# Substitutions in a nanobody against a Bacillaceae antibiotic biosynthesis monooxygenase

Target monooxygenase: MIITTFRIAVPEENAVGFEQKFSNRSKLVDQAPGFISFKLLKTKTTAGLEYILLTEWESREDHENWVRSRAHSKIHEAKTHNPLPGGITEVFEIICN

Starting nanobody, numbered sequentially along the chain: QVQLVESGGGLVQAGGSLRLSCVVSGSDFDIDNIGWYRQAPGKQRELVAAIIDESFIYYVDSVKGRFTISKDNAKKTVYLQMNSLKPEDTADYFCNLFDLLAKGADVWGQGTQVTVSS

Predicted structure:
Amino acid sequence: MIITTFRIAVPEENAVGFEQKFSNRSKLVDQAPGFISFKLLKTKTTAGLEYILLTEWESREDHENWVRSRAHSKIHEAKTHNPLPGGITEVFEIICN
Amino acid sequence: QVQLVESGGGLVQAGGSLRLSCVVSGSDFDIDNIGWYRQAPGKQRELVAAIIDESFIYYVDSVKGRFTISKDNAKKTVYLQMNSLKPEDTADYFCNLFDLLAKGADVWGQGTQVTVSS
């Protein structure tokens, strides 16, 4: 089992709308093979308000298959970076519960 | 399959305005998360503006107050209104459809060139 996280900084004036969107989030990931759960985590730091989008999967392969199913053919292929604002993505293996 | 087609680029004098369009076509993608990136010759592609989950709009500091991102869900179109253009805004502009939960599932367009003359 694995956990994926995506961390993003969100201005406080946008917090309510951001949270409401994820309370009624799309069902697409919920139907993916090997999907276990989603959590939206919130914290305040000295740098401001941050959220972590946390998903749990039965295997790394199941998560990678889902990501691949979301990917589409690109019209223009170049070596690119795709940094989202403040976004950091990490993948963890669950060692114990 | 999803396709993104940018348009509206061109040559404009400093202080002028342009509106870029990005038409999203293809399957049943939600355009909840879409952004504009730019790449000047010899530089890395940088995020310019993004709509995240319809509730959060981001701008890079250098364009705040000058650029406005918006979308029209009925037309499946995302816009970048660029006002008070400067020579340093000269770049290829790309729209990008991304997913916050599916890293690496990004979809890119071919880009549209913006040239700002002094």

All structures and binding effects here are model predictions, and experiments might show otherwise.

## Design 1: Phe29Leu, Asp32Thr, Phe56Tyr and Leu101Pro

For predicted binding to the target, combining Phe29Leu and Asp32Thr in CDR1, Phe56Tyr in CDR2 and Leu101Pro in CDR3 was harmful. Neither this design nor the starting nanobody could be placed reliably on the target, so contacts offered no explanation. The starting sequence remained the current lead.

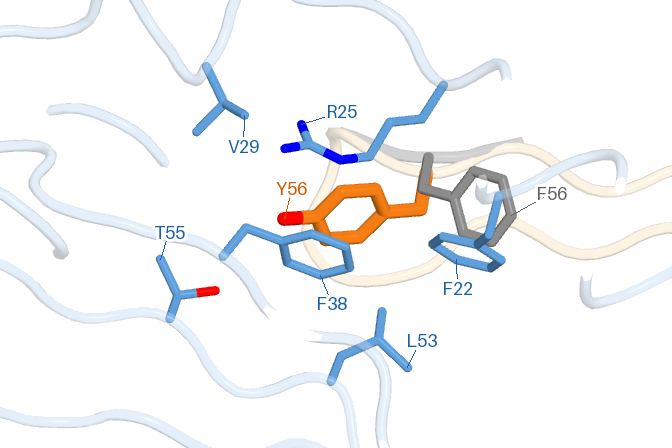
Binder Phe56Tyr near target Phe22, Phe38 and Leu53, with the old binder laid onto the new pose, the old side chain gray, the new one orange and target residues blue. Dashes in these pictures mark polar contacts in a single prediction; the text goes by what most predictions agree on, which may be fewer bonds.

## Design 2: Ser55Tyr and Ala105Trp

Where Ser55Tyr in CDR2 and Ala105Trp in CDR3 were made, the binder's predicted affinity slipped. Both replaced small side chains with aromatic rings, but the binding geometry stayed uncertain and the loss could not be traced to any contact. The pair was discarded.

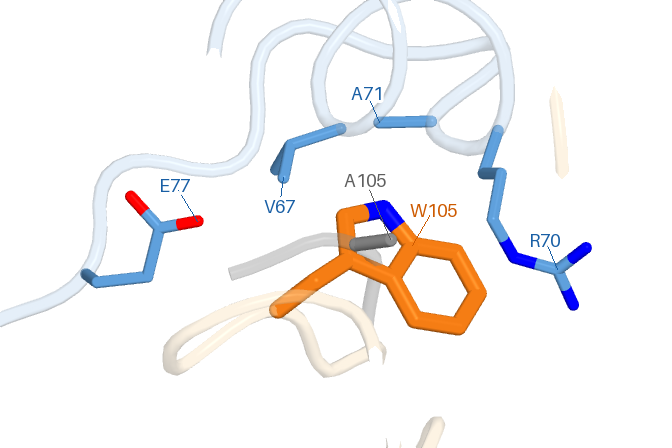
Binder Ala105Trp with target Val67, Arg70 and Ala71.

## Design 3: Tyr58Ser and Asp106Lys

Tyr58Ser and Asp106Lys were assessed together, and the computed verdict was a loss. The first removed a ring from CDR2 and the second reversed a charge in CDR3. Again there was no dependable complex to interpret, and neither was kept.

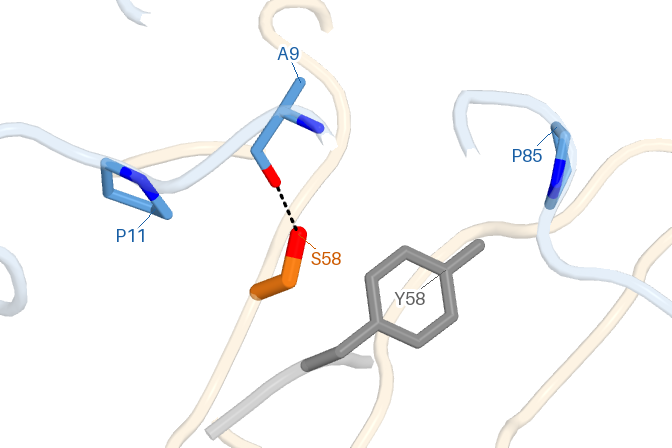
Binder Tyr58Ser with target Ala9, Pro11 and Pro85.

## Design 4: Phe56Tyr, Asp99Trp, Leu100Gly and Leu101Arg

For modelled binding, Phe56Tyr together with Asp99Trp, Leu100Gly and Leu101Arg was detrimental. The set added a hydroxyl to CDR2 and stripped CDR3 of an acid and two neighboring leucines. The binder's position remained unresolved, and the current lead stood.

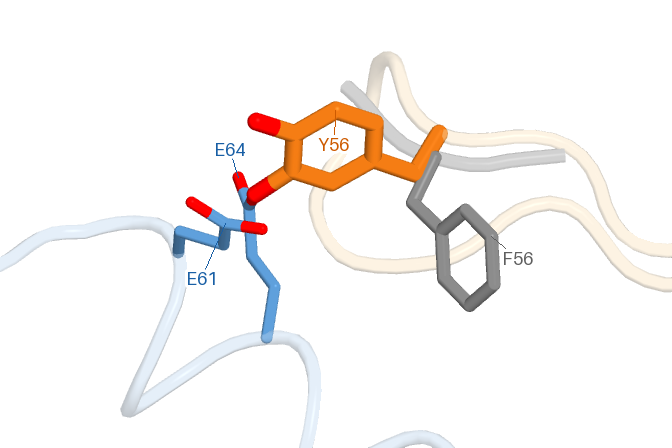
Binder Phe56Tyr near target Glu61 and Glu64, with the old binder laid onto the new pose.

## Design 5: Phe29Ala and Ser55Asp

With Phe29Ala in CDR1 and Ser55Asp in CDR2, predicted affinity fell. Removing a ring and adding a negative charge still produced no trustworthy docking arrangement, leaving the cause unknown. Both substitutions were dropped.

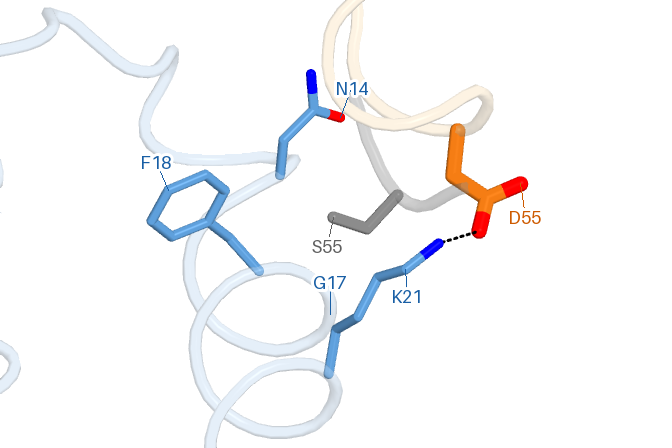
Binder Ser55Asp with target Asn14, Gly17, Phe18 and Lys21.

## Design 6: Ser55Thr and Asp106Gly

For Ser55Thr with Asp106Gly, the computed verdict was a large gain. A well-defined complex appeared for the first time. In CDR2, Thr55 lay against Gly17 and Phe18 of a target helix and formed a backbone hydrogen bond to the target's Asn14. In CDR3, Gly106 only grazed the target's Arg70 and Ala71.

Threonine's extra methyl group may have suited that helical surface, while glycine may have freed CDR3 to adopt a better shape. Their contributions could not be separated, and both entered the current lead.

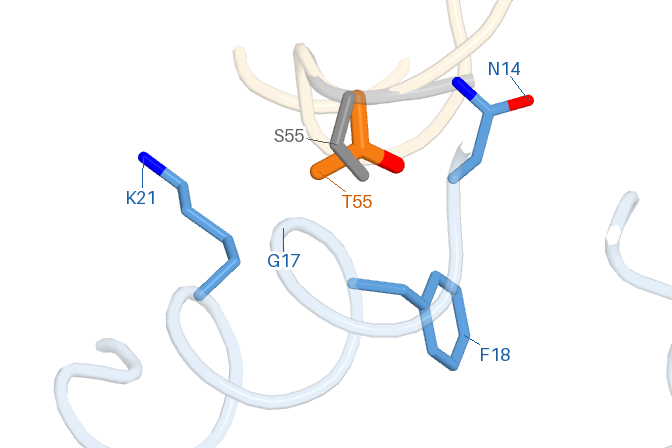
Binder Ser55Thr with target Asn14, Gly17, Phe18 and Lys21.

## Design 7: Asp30Asn, Tyr58Phe, Gly104Ser and Gly106Asp

For predicted binding, the set Asp30Asn, Tyr58Phe, Gly104Ser and Gly106Asp was very harmful. The complex was no longer well defined. In the current lead, Asp30 had hydrogen-bonded to the target's Ser26, Tyr58 had rested on its Leu84 and Pro85, and Gly104 had made a backbone hydrogen bond to its His81.

Replacing two glycines could have restricted CDR3, although the other substitutions might equally have mattered. None was retained.

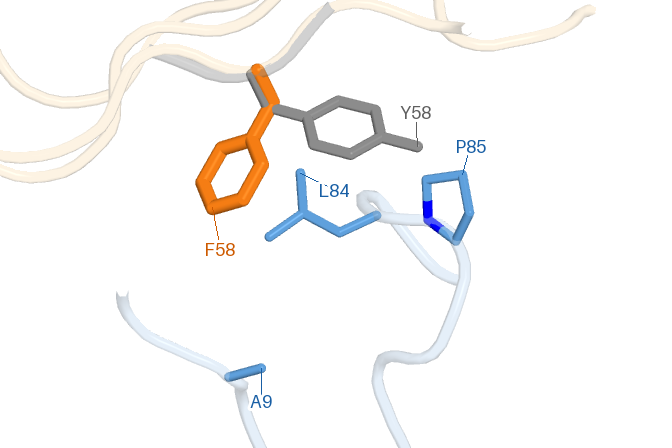
Binder Tyr58Phe with target Ala9, Leu84 and Pro85, the variant laid onto the earlier design's pose.

## Design 8: Phe98Ile and Lys103Thr

Where Phe98Ile and Lys103Thr were introduced into CDR3, predicted affinity dropped sharply. The binder lost its settled position. Phe98 had lain against the target's Pro83, while Lys103 had touched target His63, Val67, Thr80 and Thr89 and shared a main-chain hydrogen bond with His81.

The shorter, β-branched replacements may have been unable to cover the same surfaces. The current lead was unchanged.

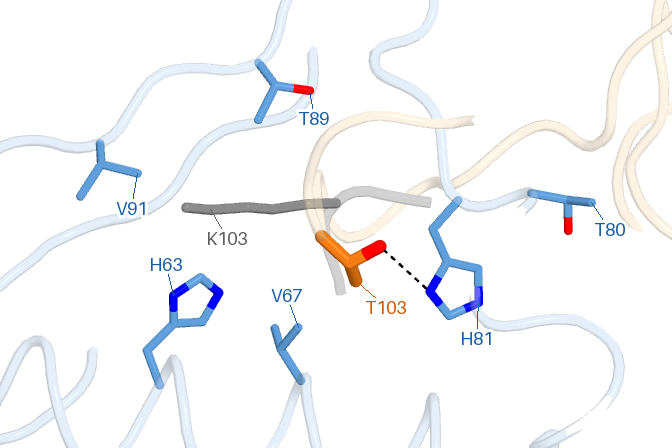
Binder Lys103Thr with target His63, Val67, Thr80, His81 and Thr89.

## Design 9: Tyr58Lys and Lys103Asn

Tyr58Lys and Lys103Asn together returned a computed gain. Where Tyr58 had covered the target's Leu84 and Pro85, Lys58 hydrogen-bonded to the Pro85 backbone. Asn103 gave up lysine's bond to target His81 but formed one to His63, and sat against the strand residues Phe6 and Thr89.

Elsewhere, binder Phe98 reached target Leu84, and Leu100 and Leu101 reached Phe22, while several framework contacts with the target's His81 and Leu84 disappeared. The new hydrogen bonds and hydrophobic packing apparently outweighed those losses. This design became the current lead.

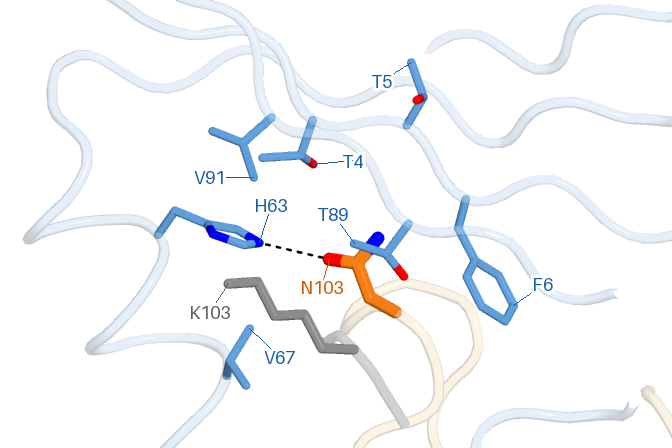
Binder Lys103Asn with target Phe6, His63, Val67 and Thr89.

## Design 10: Leu101Lys and Asn103Gly

For modelled binding, Leu101Lys with Asn103Gly was severely damaging. No reliable arrangement of the two proteins survived. Leu101 had nestled against the target's Phe22 and Phe38, with a backbone hydrogen bond to Trp66.

A charged amine would be expected to sit poorly among those aromatic rings, and glycine had no side chain to replace the bond from Asn103 to target His63. Either could explain the result, and both were rejected.

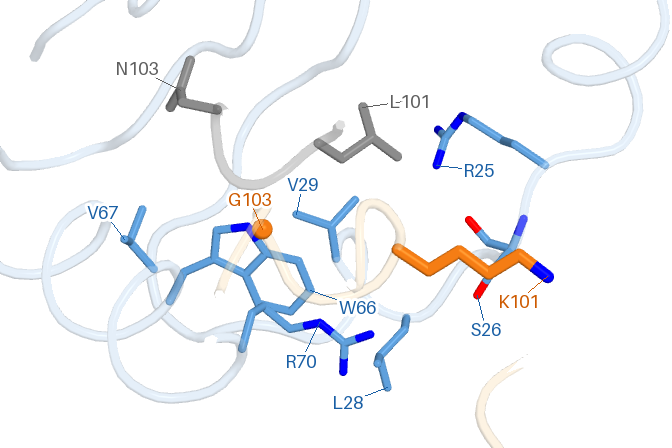
Binder Leu101Lys and Asn103Gly near target Val29, Trp66, Val67 and Arg70, the variant laid onto the earlier design's pose.

## Design 11: Ala102Val and Gly104Thr

With Ala102Val and Gly104Thr in CDR3, predicted affinity fell steeply. Ala102 had fitted against Trp66, Val67 and Arg70 on a target helix, whereas valine kept Trp66 and Val67 but lost Arg70. Thr104 met target Val67, where glycine had brushed Phe6 and His81.

Binder Leu101 lost its bond to Trp66 and Asn103 its bond to His63, although both found other partners. The added bulk probably displaced the loop, and the pair was set aside.

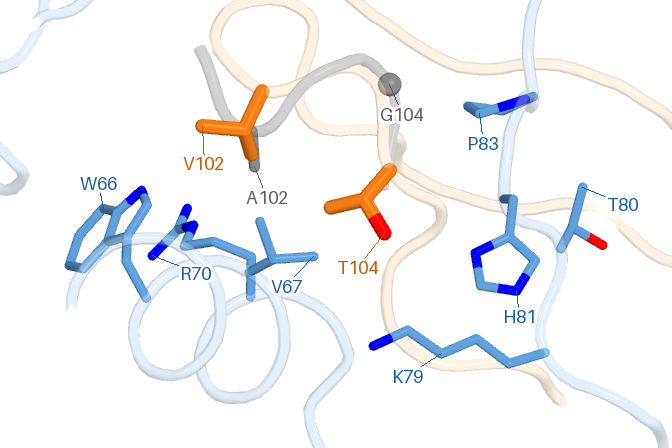
Binder Ala102Val and Gly104Thr with target Trp66, Val67, Arg70 and His81.

## Design 12: Leu101Ile and Asn103Leu

The computed verdict on Leu101Ile with Asn103Leu was a heavy loss. Ile101 still touched the target's Phe22 and Phe38 and added Val29, but lacked the backbone hydrogen bond to Trp66. Leu103 lay against target Thr4 and Phe6 and could not hydrogen-bond to His63 through its side chain.

Binder Ile52 and Phe98 also left target Leu84. New nonpolar contacts seemingly did not compensate for these losses, and the current lead stayed in place.

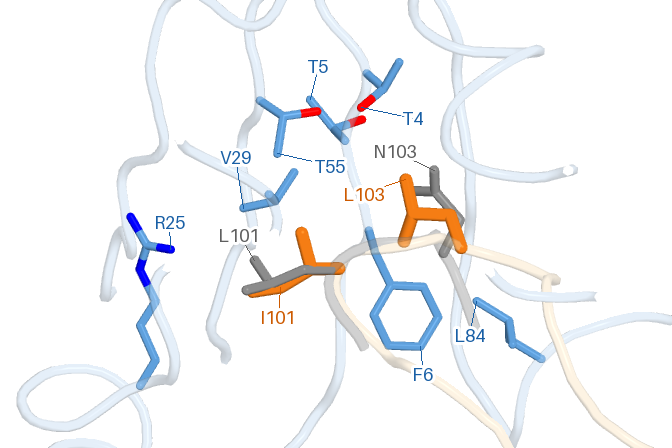
Binder Leu101Ile and Asn103Leu with target Thr4, Phe6, Val29 and Leu84.

## Design 13: Glu54Tyr and Gly106Asp

For predicted binding, Glu54Tyr with Gly106Asp was strongly unfavorable. Glu54 in CDR2 had formed a salt bridge with the target's Lys21, whereas tyrosine found no lasting partner. Asp106 skimmed target Ala71 and His72, making as little contact as glycine had.

The lost charge pair was one plausible cause. Restoring aspartate at 106 was another, since that had also accompanied the large loss in design 7. Neither substitution was kept.

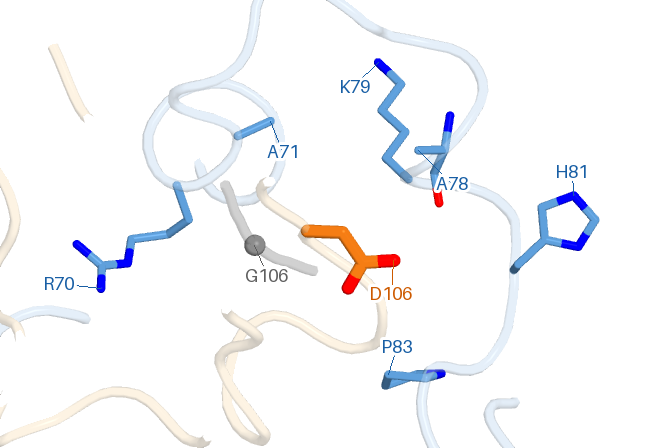
Binder Gly106Asp with target Arg70, Ala71, Ala78 and His81.

## Design 14: Asp32Asn, Ile34Met, Asp53Ser and Asn103Arg

Where Asp32Asn, Ile34Met, Asp53Ser and Asn103Arg were combined, predicted affinity climbed. Arg103 preserved the hydrogen bond to target His63 and the contact with Thr89, exchanged Phe6 for Val67, and added a salt bridge to Glu64. Its long, positively charged side chain appeared well matched to that helix.

Around the target's Lys21, binder Asp32 and Glu54 lost their salt bridges, but Asp30 gained one, Asn32 made a backbone hydrogen bond, and Asn33 also formed a hydrogen bond. Ser53 touched Lys21 without reaching Phe18 and Phe22 as aspartate had, and binder Ile52 took up contact with Phe18 as Thr55 left it. Position 34 made no steady contact before or after. No substitution could be credited alone, and all four passed into the current lead.

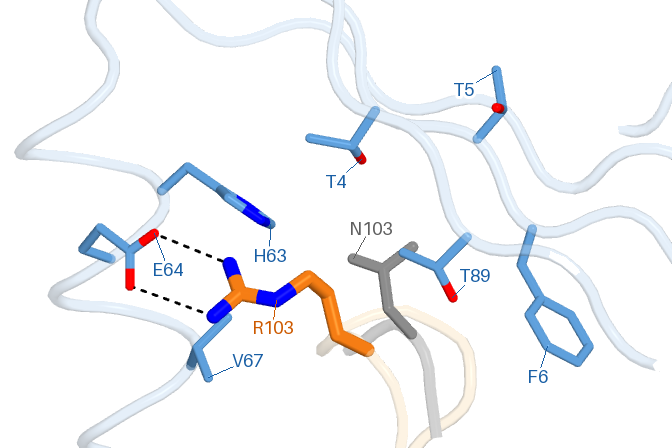
Binder Asn103Arg with target His63, Glu64, Val67 and Thr89.

## Design 15: Ala102Thr and Ala105Pro

Ala102Thr and Ala105Pro together produced a large computed loss. Thr102 formed hydrogen bonds to target His63 and Trp66 and reached Trp57, but abandoned Val67 and Arg70. Pro105 touched target Ala71 in place of Val67.

Binder Asp99 lost its salt bridge to Arg70, Leu100 its contact with Leu53, and Leu101 its bond to Trp66. The new hydrogen bonds seemed to come at the expense of the loop's overall fit, and the design was discarded.

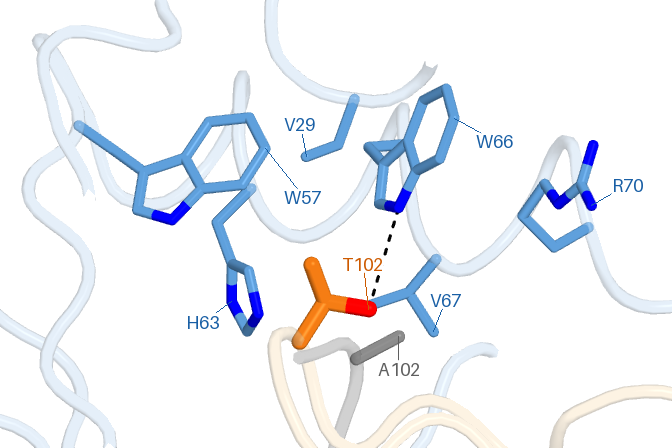
Binder Ala102Thr with target Trp57, His63, Trp66, Val67 and Arg70.

## Design 16: Asp30Arg and Leu101Met

For modelled binding, Asp30Arg with Leu101Met was harmful. Met101 kept the bond to target Trp66 and the contact with Phe38, trading Leu53 for Phe22. Arg30 lost aspartate's salt bridge to target Lys21 and made no steady contact, and the backbone bonds linking binder Asn32 and Ile52 to Lys21 also vanished.

Placing a positive charge near that lysine was the likelier cause, though it was not tested alone. The current lead was retained.

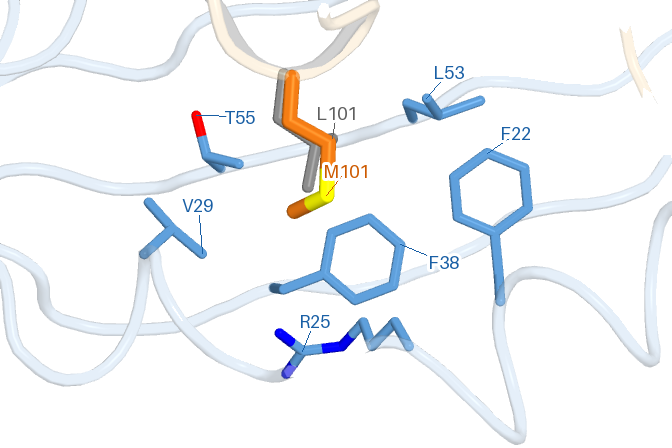
Binder Leu101Met with target Phe22, Val29, Phe38 and Leu53.

## Design 17: Ile52Leu and Ala102Ser

With Ile52Leu and Ala102Ser, predicted affinity declined greatly. Leu52 in CDR2 kept the backbone bond to target Lys21 and the contact with Leu84, but lost Phe18. Ser102 touched target Trp66, Val67 and Arg70 just as alanine had.

These small differences did not fully explain so large a loss, although burying an unpaired hydroxyl might have contributed. Both substitutions were rejected.

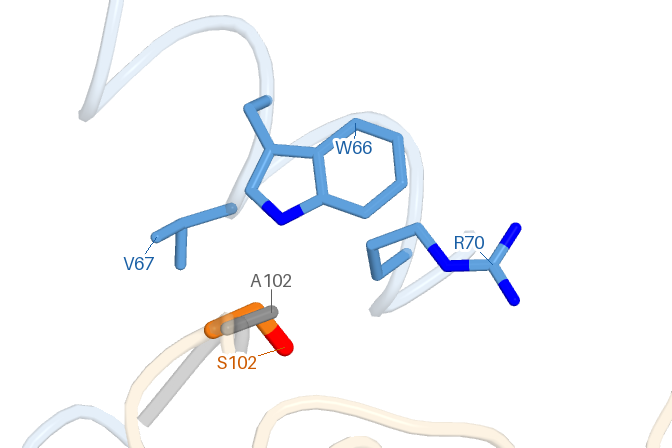
Binder Ala102Ser with target Trp66, Val67 and Arg70.

## The resulting nanobody

Design 14 was the best overall, with a confidently modelled interface and far better predicted binding than the start. It carried Asp32Asn, Ile34Met, Asp53Ser, Ser55Thr, Tyr58Lys, Lys103Arg and Asp106Gly.

Final sequence: QVQLVESGGGLVQAGGSLRLSCVVSGSDFDINNMGWYRQAPGKQRELVAAIISETFIKYVDSVKGRFTISKDNAKKTVYLQMNSLKPEDTADYFCNLFDLLARGAGVWGQGTQVTVSS

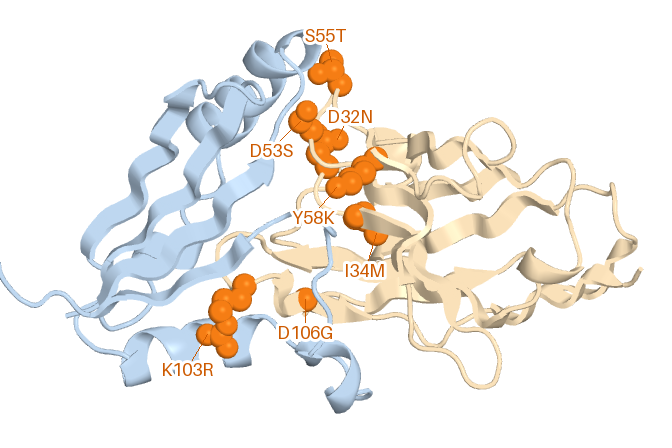
The whole final complex, with the target pale blue, the binder pale orange and side chains that differ from the start as orange spheres.

## What the target wants from a binder

The predictions favored a CDR3 with a hydrophobic center and charged flanks. Leu100 and Leu101 covered the target's Phe6, Phe38, Leu53 and Leu84, and a small Ala102 fitted against Trp66 and Val67. On either side, Asp99 paired with target Arg70, and Arg103 engaged His63 and Glu64. Asparagine also served at 103, suggesting value in a hydrogen bond to His63.

Outside CDR3, the predictions favored acidic and polar partners for the target's Lys21, supplied by Asp30, Asn32 and Asn33, with Ile52 against target Phe18. The target's Pro83 to Pro85 loop accepted packing from binder Phe98, Tyr37 and Leu47, and a hydrogen bond from Lys58. Thr55 and Gly106 arrived with the first well-defined complex and stayed.

Because substitutions were always tested in groups, the cautions are inferences. The predictions disfavored designs that replaced Leu101, enlarged Ala102 or Gly104, restored aspartate at 106, put threonine, glycine or leucine at 103, or removed an acidic partner of target Lys21 without supplying another.